Target, an archaeal HIT domain-containing protein: MDSCTRCLNSNPHNFVVVLSPTNMAEPTIFEKIISGEVPGNFVCRGSNWAAFLDVFPRSEGHTLVVPYRPVQRISDLSKDEITELFSGVQETQQKLGEYFGTTDFTVMVHDGPLAGQEIPHVHVHIIPRIEGDGGGALPLLFPNSKPPNPPDYQTLSELCNRIMEAQS

Starting design, an 82-residue minibinder: SDKEERRQRAFSLLYELGLYQMMAAYMKEKGQAGSGEESKELLKEIEKTYNKLKKMAEEDPSLEYYFKQAEKLYEKMKKILQ

Backbone model:
């Protein structure tokens, strides 16, 4: 399999696209962005990860940091891959923070389809937060639930014990 | 499971169309849209991707949302690239 022609390291707005004649096994869309088969707007990249703007941003500056290896779950990444990926998260936060004038970010992973993962390739969402951006926090992910009041110590203790006992 | 995998595939196709729309908009901004082989080649890929999603939505009504978004993008890109 030959590599696609790409200009990933020359200009973030320079799209060099290799279309149609390739009949290779279907990679994830993030693999295609990383290889240059389809366009991407890269914020930064490292040896085994890349950061690029989301094409459907929730807020200005919404960026995805993805590992080159297209595993679906965080648990499938090696220790070194996790370390490099989150080094990339830090670098991305610094670049976005300098531009947007903020030190506040929403950083999240939807790990698996039930959690809302729509592309089966690990991606860390980084969204710079500024006043009036229209975003929310954790309760918006669970709009139909509420935390117990008062906290239920017995239920938590028993659940913790069951979790520990399920480990084989 | 199978339903979730179909939704993931549908979203991946929609995302790809979003990237193609971004490319079409860039070509328009640079005065390169609607002329020559590059526009024709991009439109072929767009139609191929769109038709895959359209077929999925015809077979699975739960994917209608993704198809409607894709249709909106497809119509915009046709205007730019034709």

The site combined a hydrophobic patch (target Ile29, Phe30, Ile33, Val38, Pro39, Val55 and Phe56) with the acidic Asp54 and a stretch running from Pro113 to Pro120. The binder met it with its first helix. All structures and binding effects here were computed rather than measured, and may be mistaken.

The first mutant, Gly18Val + Tyr26Met + Leu73Met, was predicted to be a weaker binder than the start, which remained the current lead. Binder Val18 pressed against target Val55 and Phe56, which glycine had only grazed, while neither methionine held a contact. Binder Tyr15 lost its hydrogen bond to target Asp54, and binder Leu14 left target Phe56, suggesting that bulk at position 18 displaced its neighbours.

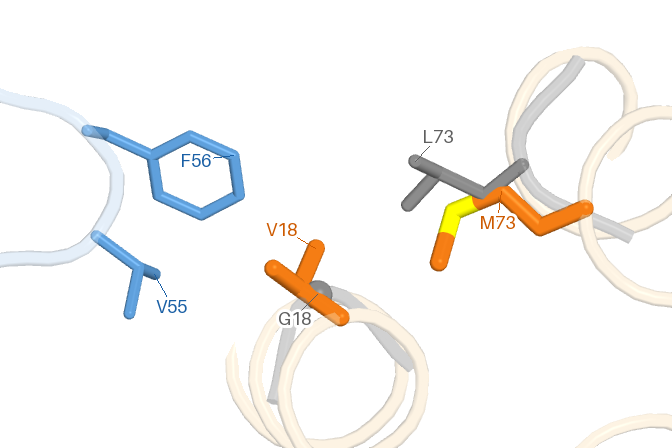
Gly18Val + Leu73Met near target Val55 and Phe56, with old side chains gray, new ones orange and target residues blue. Throughout, dashed lines are the polar contacts of just the one model drawn; the text follows the consensus of the predictions, so the two can differ.

With Tyr15Leu + Glu41Lys introduced, predicted affinity fell sharply. Binder Tyr15 had nestled among target Ile29, Phe30, Val55, Phe56 and Ile119, hydrogen-bonding to Asp54 and the Val55 backbone. Leucine has neither the ring nor the hydroxyl for that job. The mutant could not be placed reliably, but binder Glu41 had made no lasting contact, leaving the lost tyrosine the likelier cause.

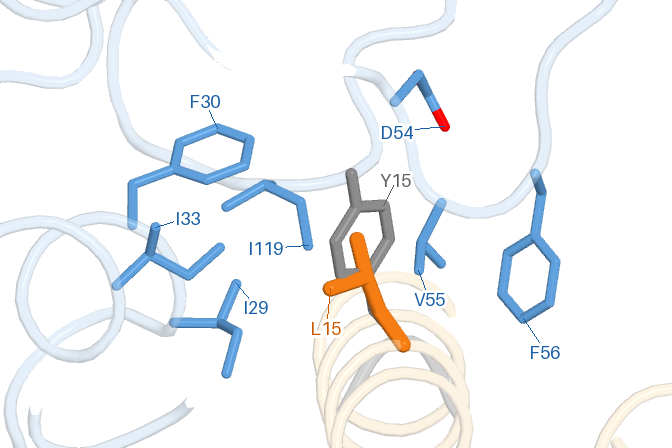
Tyr15Leu among target Phe30, Asp54, Val55, Phe56 and Ile119.

Modelled binding after Glu4Asp + Gln8Met improved, and this mutant became the current lead. Binder Asp4 still rested on target Pro113. Met8 gave up glutamine's hydrogen bond to the target Gln117 backbone, kept Glu118 and Pro120, and added Pro113. A flexible nonpolar chain plausibly suited the two proline rings, although neither mutation was tested alone.

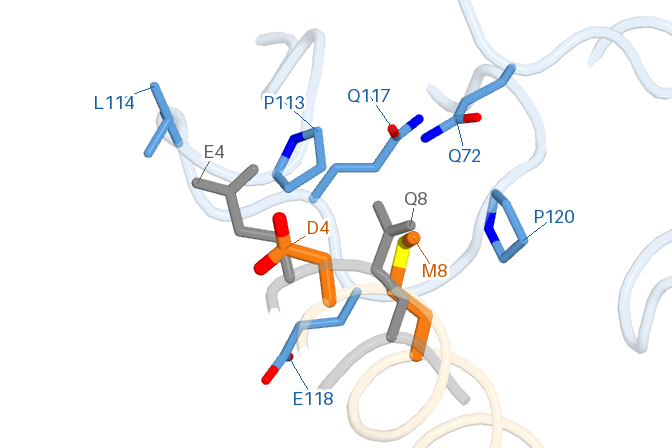
Glu4Asp + Gln8Met beside target Pro113, Gln117, Glu118 and Pro120.

For Phe11Trp + Glu16Pro + Tyr66Phe, the prediction was a severely impaired binder with no dependable placement. Binder Phe11 had lain against target Phe56, Glu118 and Ile119, Glu16 had formed a salt bridge with target Lys32, and Tyr66 had brushed target Glu118. Proline removed the charge and probably distorted the binding helix, while tryptophan may have been too large.

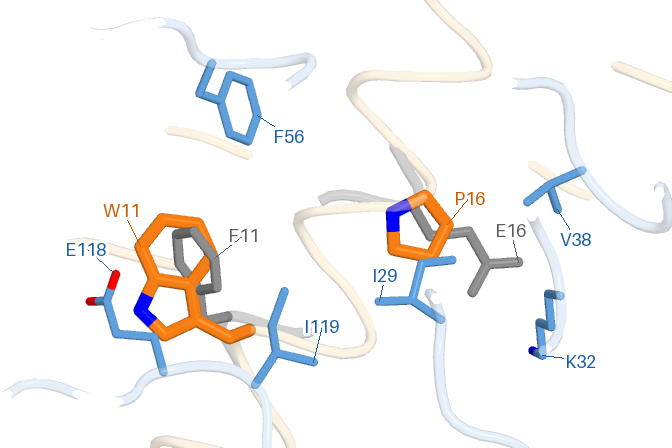
Phe11Trp + Glu16Pro laid onto the earlier design's pose, near target Ile29, Lys32, Phe56 and Ile119.

With Met8Arg + Phe11Met in place, computed affinity dropped steeply, and the binding geometry became uncertain. Arginine put a charge where binder Met8 had touched target Pro113, Glu118 and Pro120, and methionine replaced the ring beside target Phe56 and Ile119. Either could have spoiled the nonpolar fit.

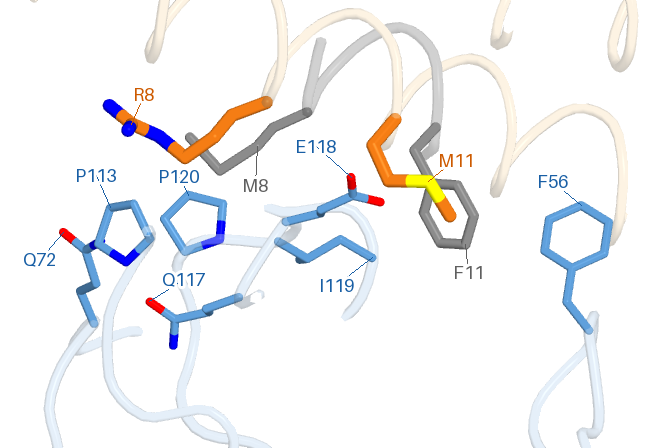
Met8Arg + Phe11Met with target Phe56, Pro113, Glu118, Ile119 and Pro120.

Predicted binding after Asp4Trp + Tyr15Met + Gly18Ile deteriorated greatly. No trustworthy complex emerged, so only the old contacts offered clues. Methionine could not reproduce the hydrogen bonds from binder Tyr15 to target Asp54 and Val55, and the other mutations added bulk near target Pro113 and Phe56.

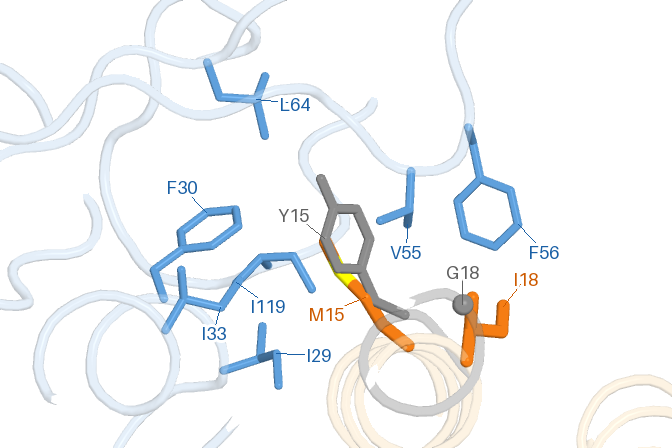
Tyr15Met + Gly18Ile near target Phe30, Val55, Phe56 and Ile119.

The Asp4Leu + Lys52Arg mutant was predicted to be a poorer binder. Binder Leu4 kept target Pro113 and also reached Leu114, while Arg52, on the second helix, preserved the salt bridge that lysine had made with target Glu26. These contacts did not explain the decline.

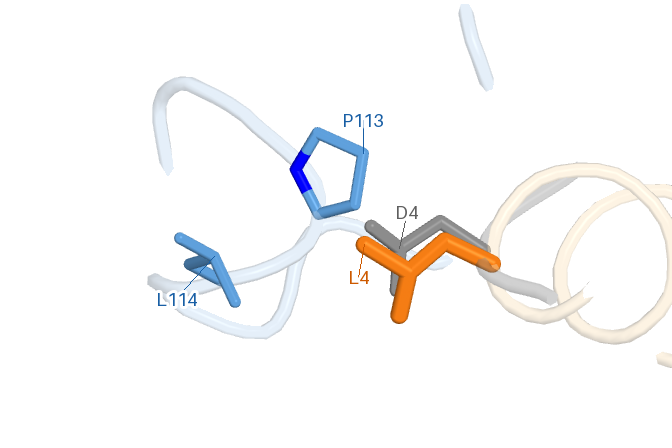
Asp4Leu beside target Pro113 and Leu114, with the old binder laid onto the new pose.

With Gly18Met + Tyr26Val introduced, expected affinity fell. Binder Met18 leaned on target Phe56, but binder Leu14 lost its hold on that ring, as it had alongside Val18. Position 26 had no stable contact before or after, so crowding at position 18 again seemed a reasonable explanation.

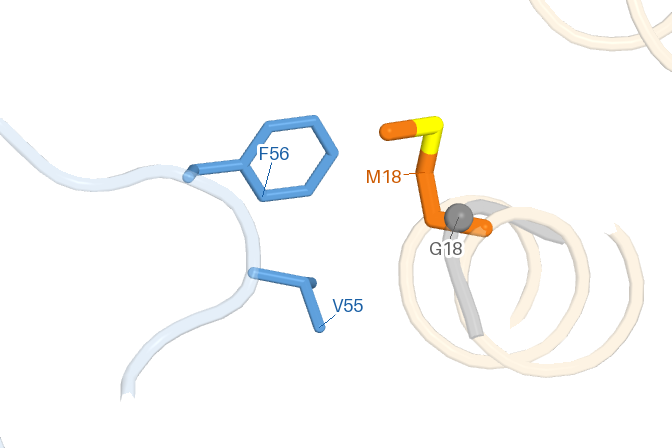
Gly18Met next to target Val55 and Phe56.

Modelled binding after Tyr15Phe + Gly18Arg worsened drastically, leaving no reliable arrangement to inspect. Phenylalanine kept the binder's ring but lacked the hydroxyl for bonding to target Asp54 and Val55. However, arginine also brought a long, charged chain close to target Val55 and Phe56, so the value of the hydroxyl was not isolated.

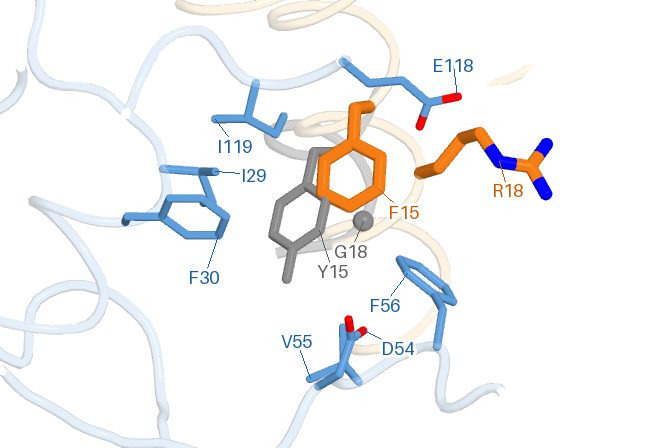
Tyr15Phe + Gly18Arg among target Phe30, Asp54, Val55 and Phe56.

For Leu14Gly + Leu42Val, the computed verdict was a much weaker binder. Binder Gly14 scarcely reached target Phe56, which leucine had covered, and binder Phe11 lost that ring too. Position 42 gave up only a faint touch on target Leu8. Glycine probably cost both hydrophobic contact and helix stability.

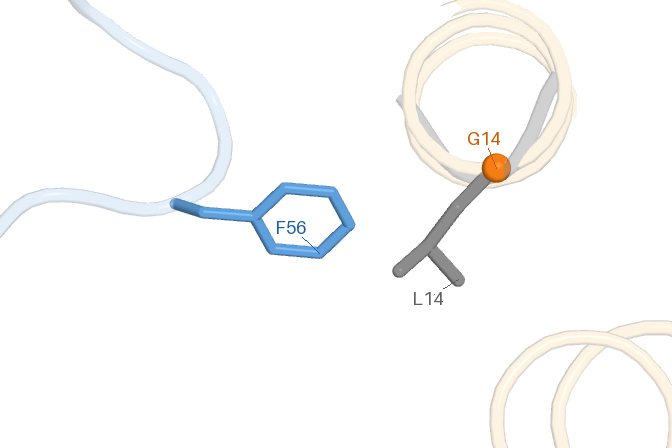
Leu14Gly beside target Phe56.

With Met8Leu + Tyr26Phe introduced, predicted affinity plunged, and the binder had no convincing position. Branched leucine may have fitted target Pro113, Glu118 and Pro120 less well than methionine, whereas binder Tyr26 had held no steady contact in the current lead. The contacts did not account for so large an effect from such conservative changes.

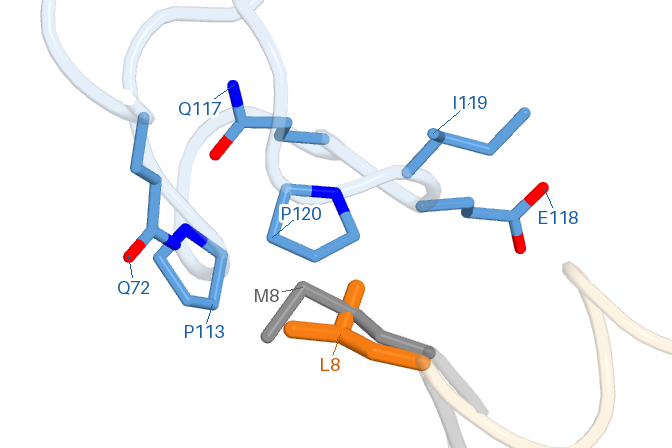
Met8Leu near target Pro113, Glu118 and Pro120.

Computed binding after Glu16Ile + Leu19Met + Glu29Gln deteriorated severely. Binder Ile16 stayed on target Ile29 but could not pair with Lys32, Met19 lost target Ile29, and position 29 remained out of contact. Binder Phe11, Tyr15 and Tyr20 also lost target Phe56, Phe30 and Val38, respectively, suggesting that the helix had loosened along its length.

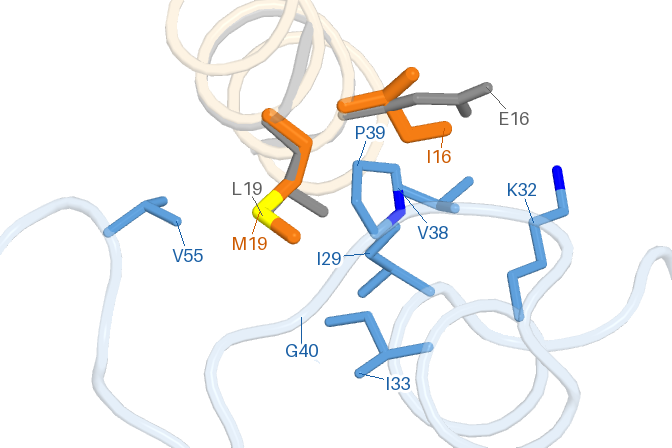
Glu16Ile + Leu19Met with target Ile29, Lys32, Ile33, Val38 and Pro39.

The Met23Tyr + Ala25Lys + Lys76Glu mutant was predicted to be an improved binder and became the current lead. Binder Tyr23 kept target Pro39 and exchanged target Leu8 for Phe15, although binder Phe11 slipped off target Phe56. Positions 25 and 76 made no lasting target contact. The new aromatic pairing was a plausible source of the gain, but the altered charges could also have contributed.

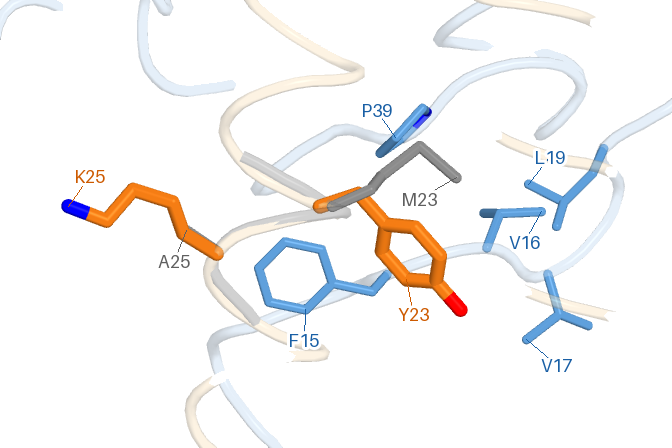
Met23Tyr + Ala25Lys with target Phe15, Val17 and Pro39, the old binder laid onto the new pose.

With Leu14Arg + Met22Phe + Tyr26His in place, modelled affinity fell a long way. Binder Arg14 still met target Phe56, position 22 moved from target Asn41 to Pro39, and His26 found no partner. Placing a charge against Phe56 may have been costly, though the contacts alone revealed little.

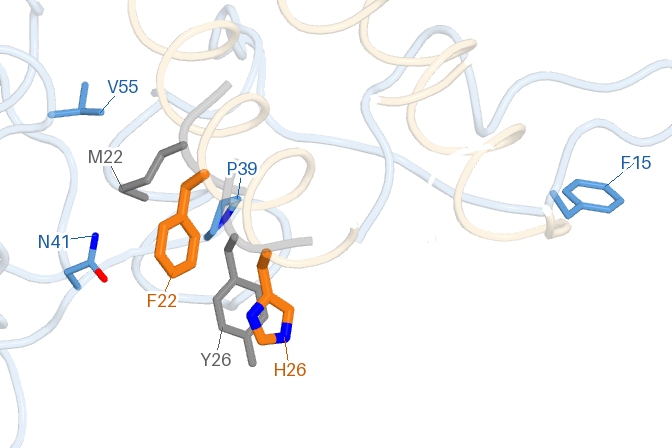
Met22Phe + Tyr26His near target Phe15, Pro39, Asn41 and Val55.

Predicted binding after Met22Gln + Glu41Lys + Glu45Lys remained comparable, and the current lead was kept. Binder Gln22 hydrogen-bonded to target Asn41 and touched Val55, while binder Lys45 bonded to the target Glu37 backbone. Lost packing may have offset these gains: binder positions 41 and 45 left target Leu19, binder Leu19 left target Pro39, and binder Tyr23 left target Phe15.

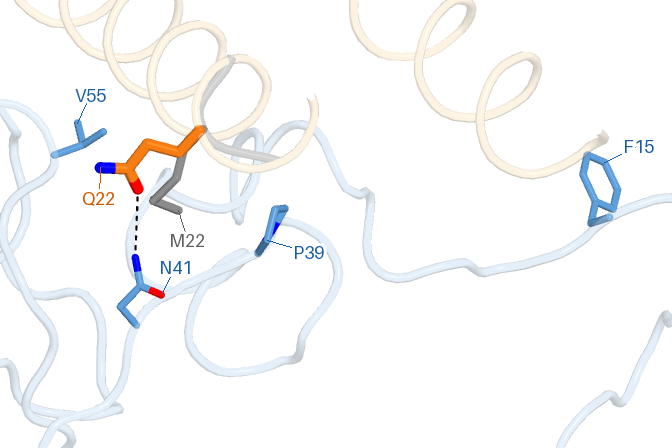
Met22Gln among target Phe15, Pro39, Asn41 and Val55.

For Met8Tyr + Leu19Val + Tyr23Ile, the prediction was an impaired binder. Binder Tyr8 gained hydrogen bonds to target Gln72 and Gln117 but lost Pro113. Val19 reached only target Val38 and Pro39, giving up Ile29, Ile33 and Val55, and Ile23 lost target Phe15. The new polar bonds apparently did not compensate for the other changes.

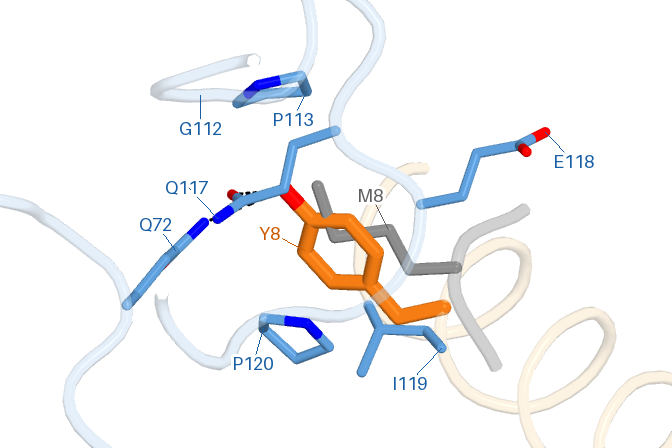
Met8Tyr beside target Gln72, Pro113, Gln117, Glu118 and Pro120.

With Leu19Ala + Leu73Lys introduced, predicted affinity rose, making this the current lead. Binder Ala19 only skimmed the patch where leucine had engaged target Ile29, Ile33, Pro39 and Val55. Meanwhile, binder Lys73 reached target Phe56 from the third helix, and binder Phe11 regained that ring as Leu14 left it. Binder Met22 also gained target Val55. Alanine may have let the helix settle differently, and lysine's long chain can lie favourably against an aromatic ring, but their contributions could not be separated.

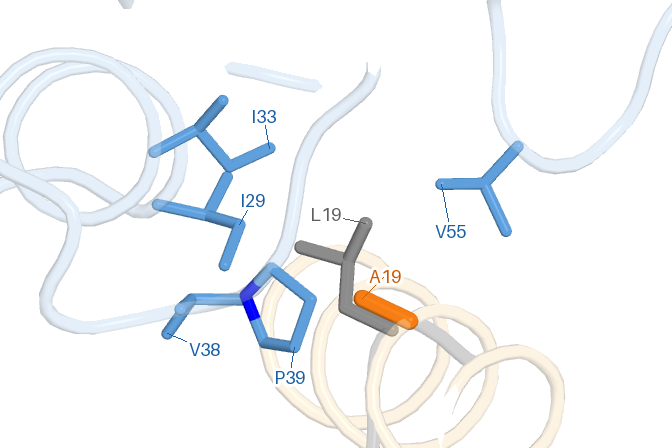
Leu19Ala near target Ile29, Ile33, Val38, Pro39 and Val55.

Modelled binding after Tyr15Leu + Lys73Phe deteriorated sharply. Binder Phe73 retained the contact with target Phe56. Leu15 touched target Ile29, Phe56 and Ile119, but lost Phe30, Ile33 and the hydrogen bonds to Asp54 and Val55. This suggested that a purely hydrophobic side chain could not satisfy that part of the site.

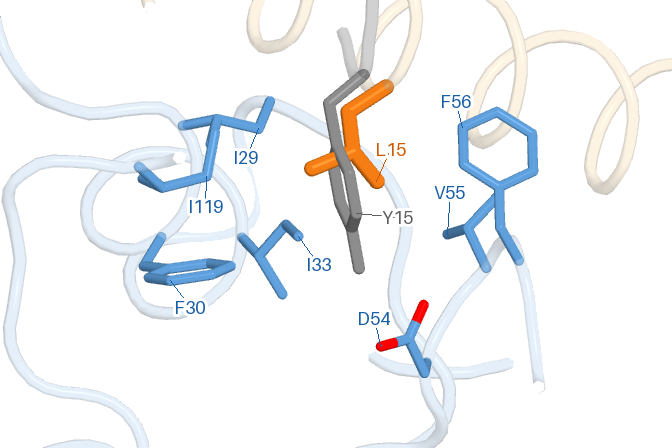
Tyr15Leu with target Ile29, Phe30, Ile33, Asp54, Val55 and Phe56.

The best design overall carried Glu4Asp + Gln8Met + Leu19Ala + Met23Tyr + Ala25Lys + Leu73Lys + Lys76Glu. It was predicted to bind far better than the start, with a confidently modelled interface.

Final sequence: SDKDERRMRAFSLLYELGAYQMYAKYMKEKGQAGSGEESKELLKEIEKTYNKLKKMAEEDPSLEYYFKQAEKKYEEMKKILQ

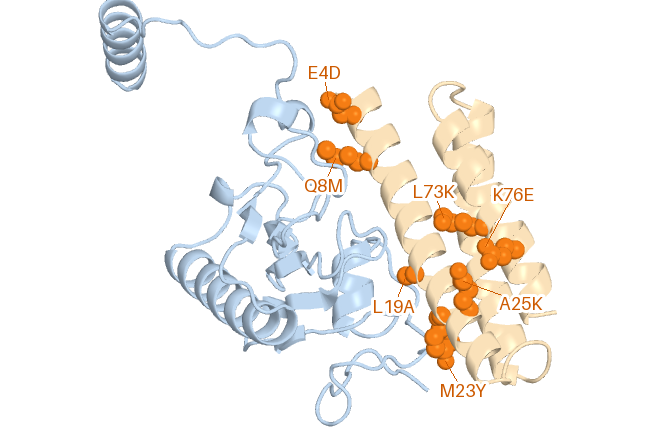
The whole final complex, with the target pale blue, the binder pale orange and side chains that differ from the start as orange spheres.

Taken together, the predictions favoured a binder helix anchored by Tyr15, with its ring among hydrophobic residues and its hydrogen bonds to target Asp54 and the Val55 backbone. Toward one end, they favoured a short acidic Asp4 on target Pro113, a flexible Met8 against target Glu118 and Pro120, and an aromatic Phe11 against target Phe56 and Ile119. Toward the other, they favoured Glu16 paired with target Lys32, a small Ala19, and Tyr20, Met22 and Tyr23 covering target Val38, Pro39, Val55 and Phe15. From the other helices, binder Lys52 paired with target Glu26 despite lying near the like-charged Lys32, and binder Lys73 rested on target Phe56.

The predictions argued against replacing binder Tyr15, Phe11 or Glu16, enlarging Gly18, putting glycine or arginine at position 14, or exchanging Met8 for arginine, leucine or tyrosine. Because every mutant combined changes, these preferences were inferences, best supported where they recurred, as at positions 15 and 18. Added bulk or new hydrogen bonds often brought no predicted benefit when existing packing was lost.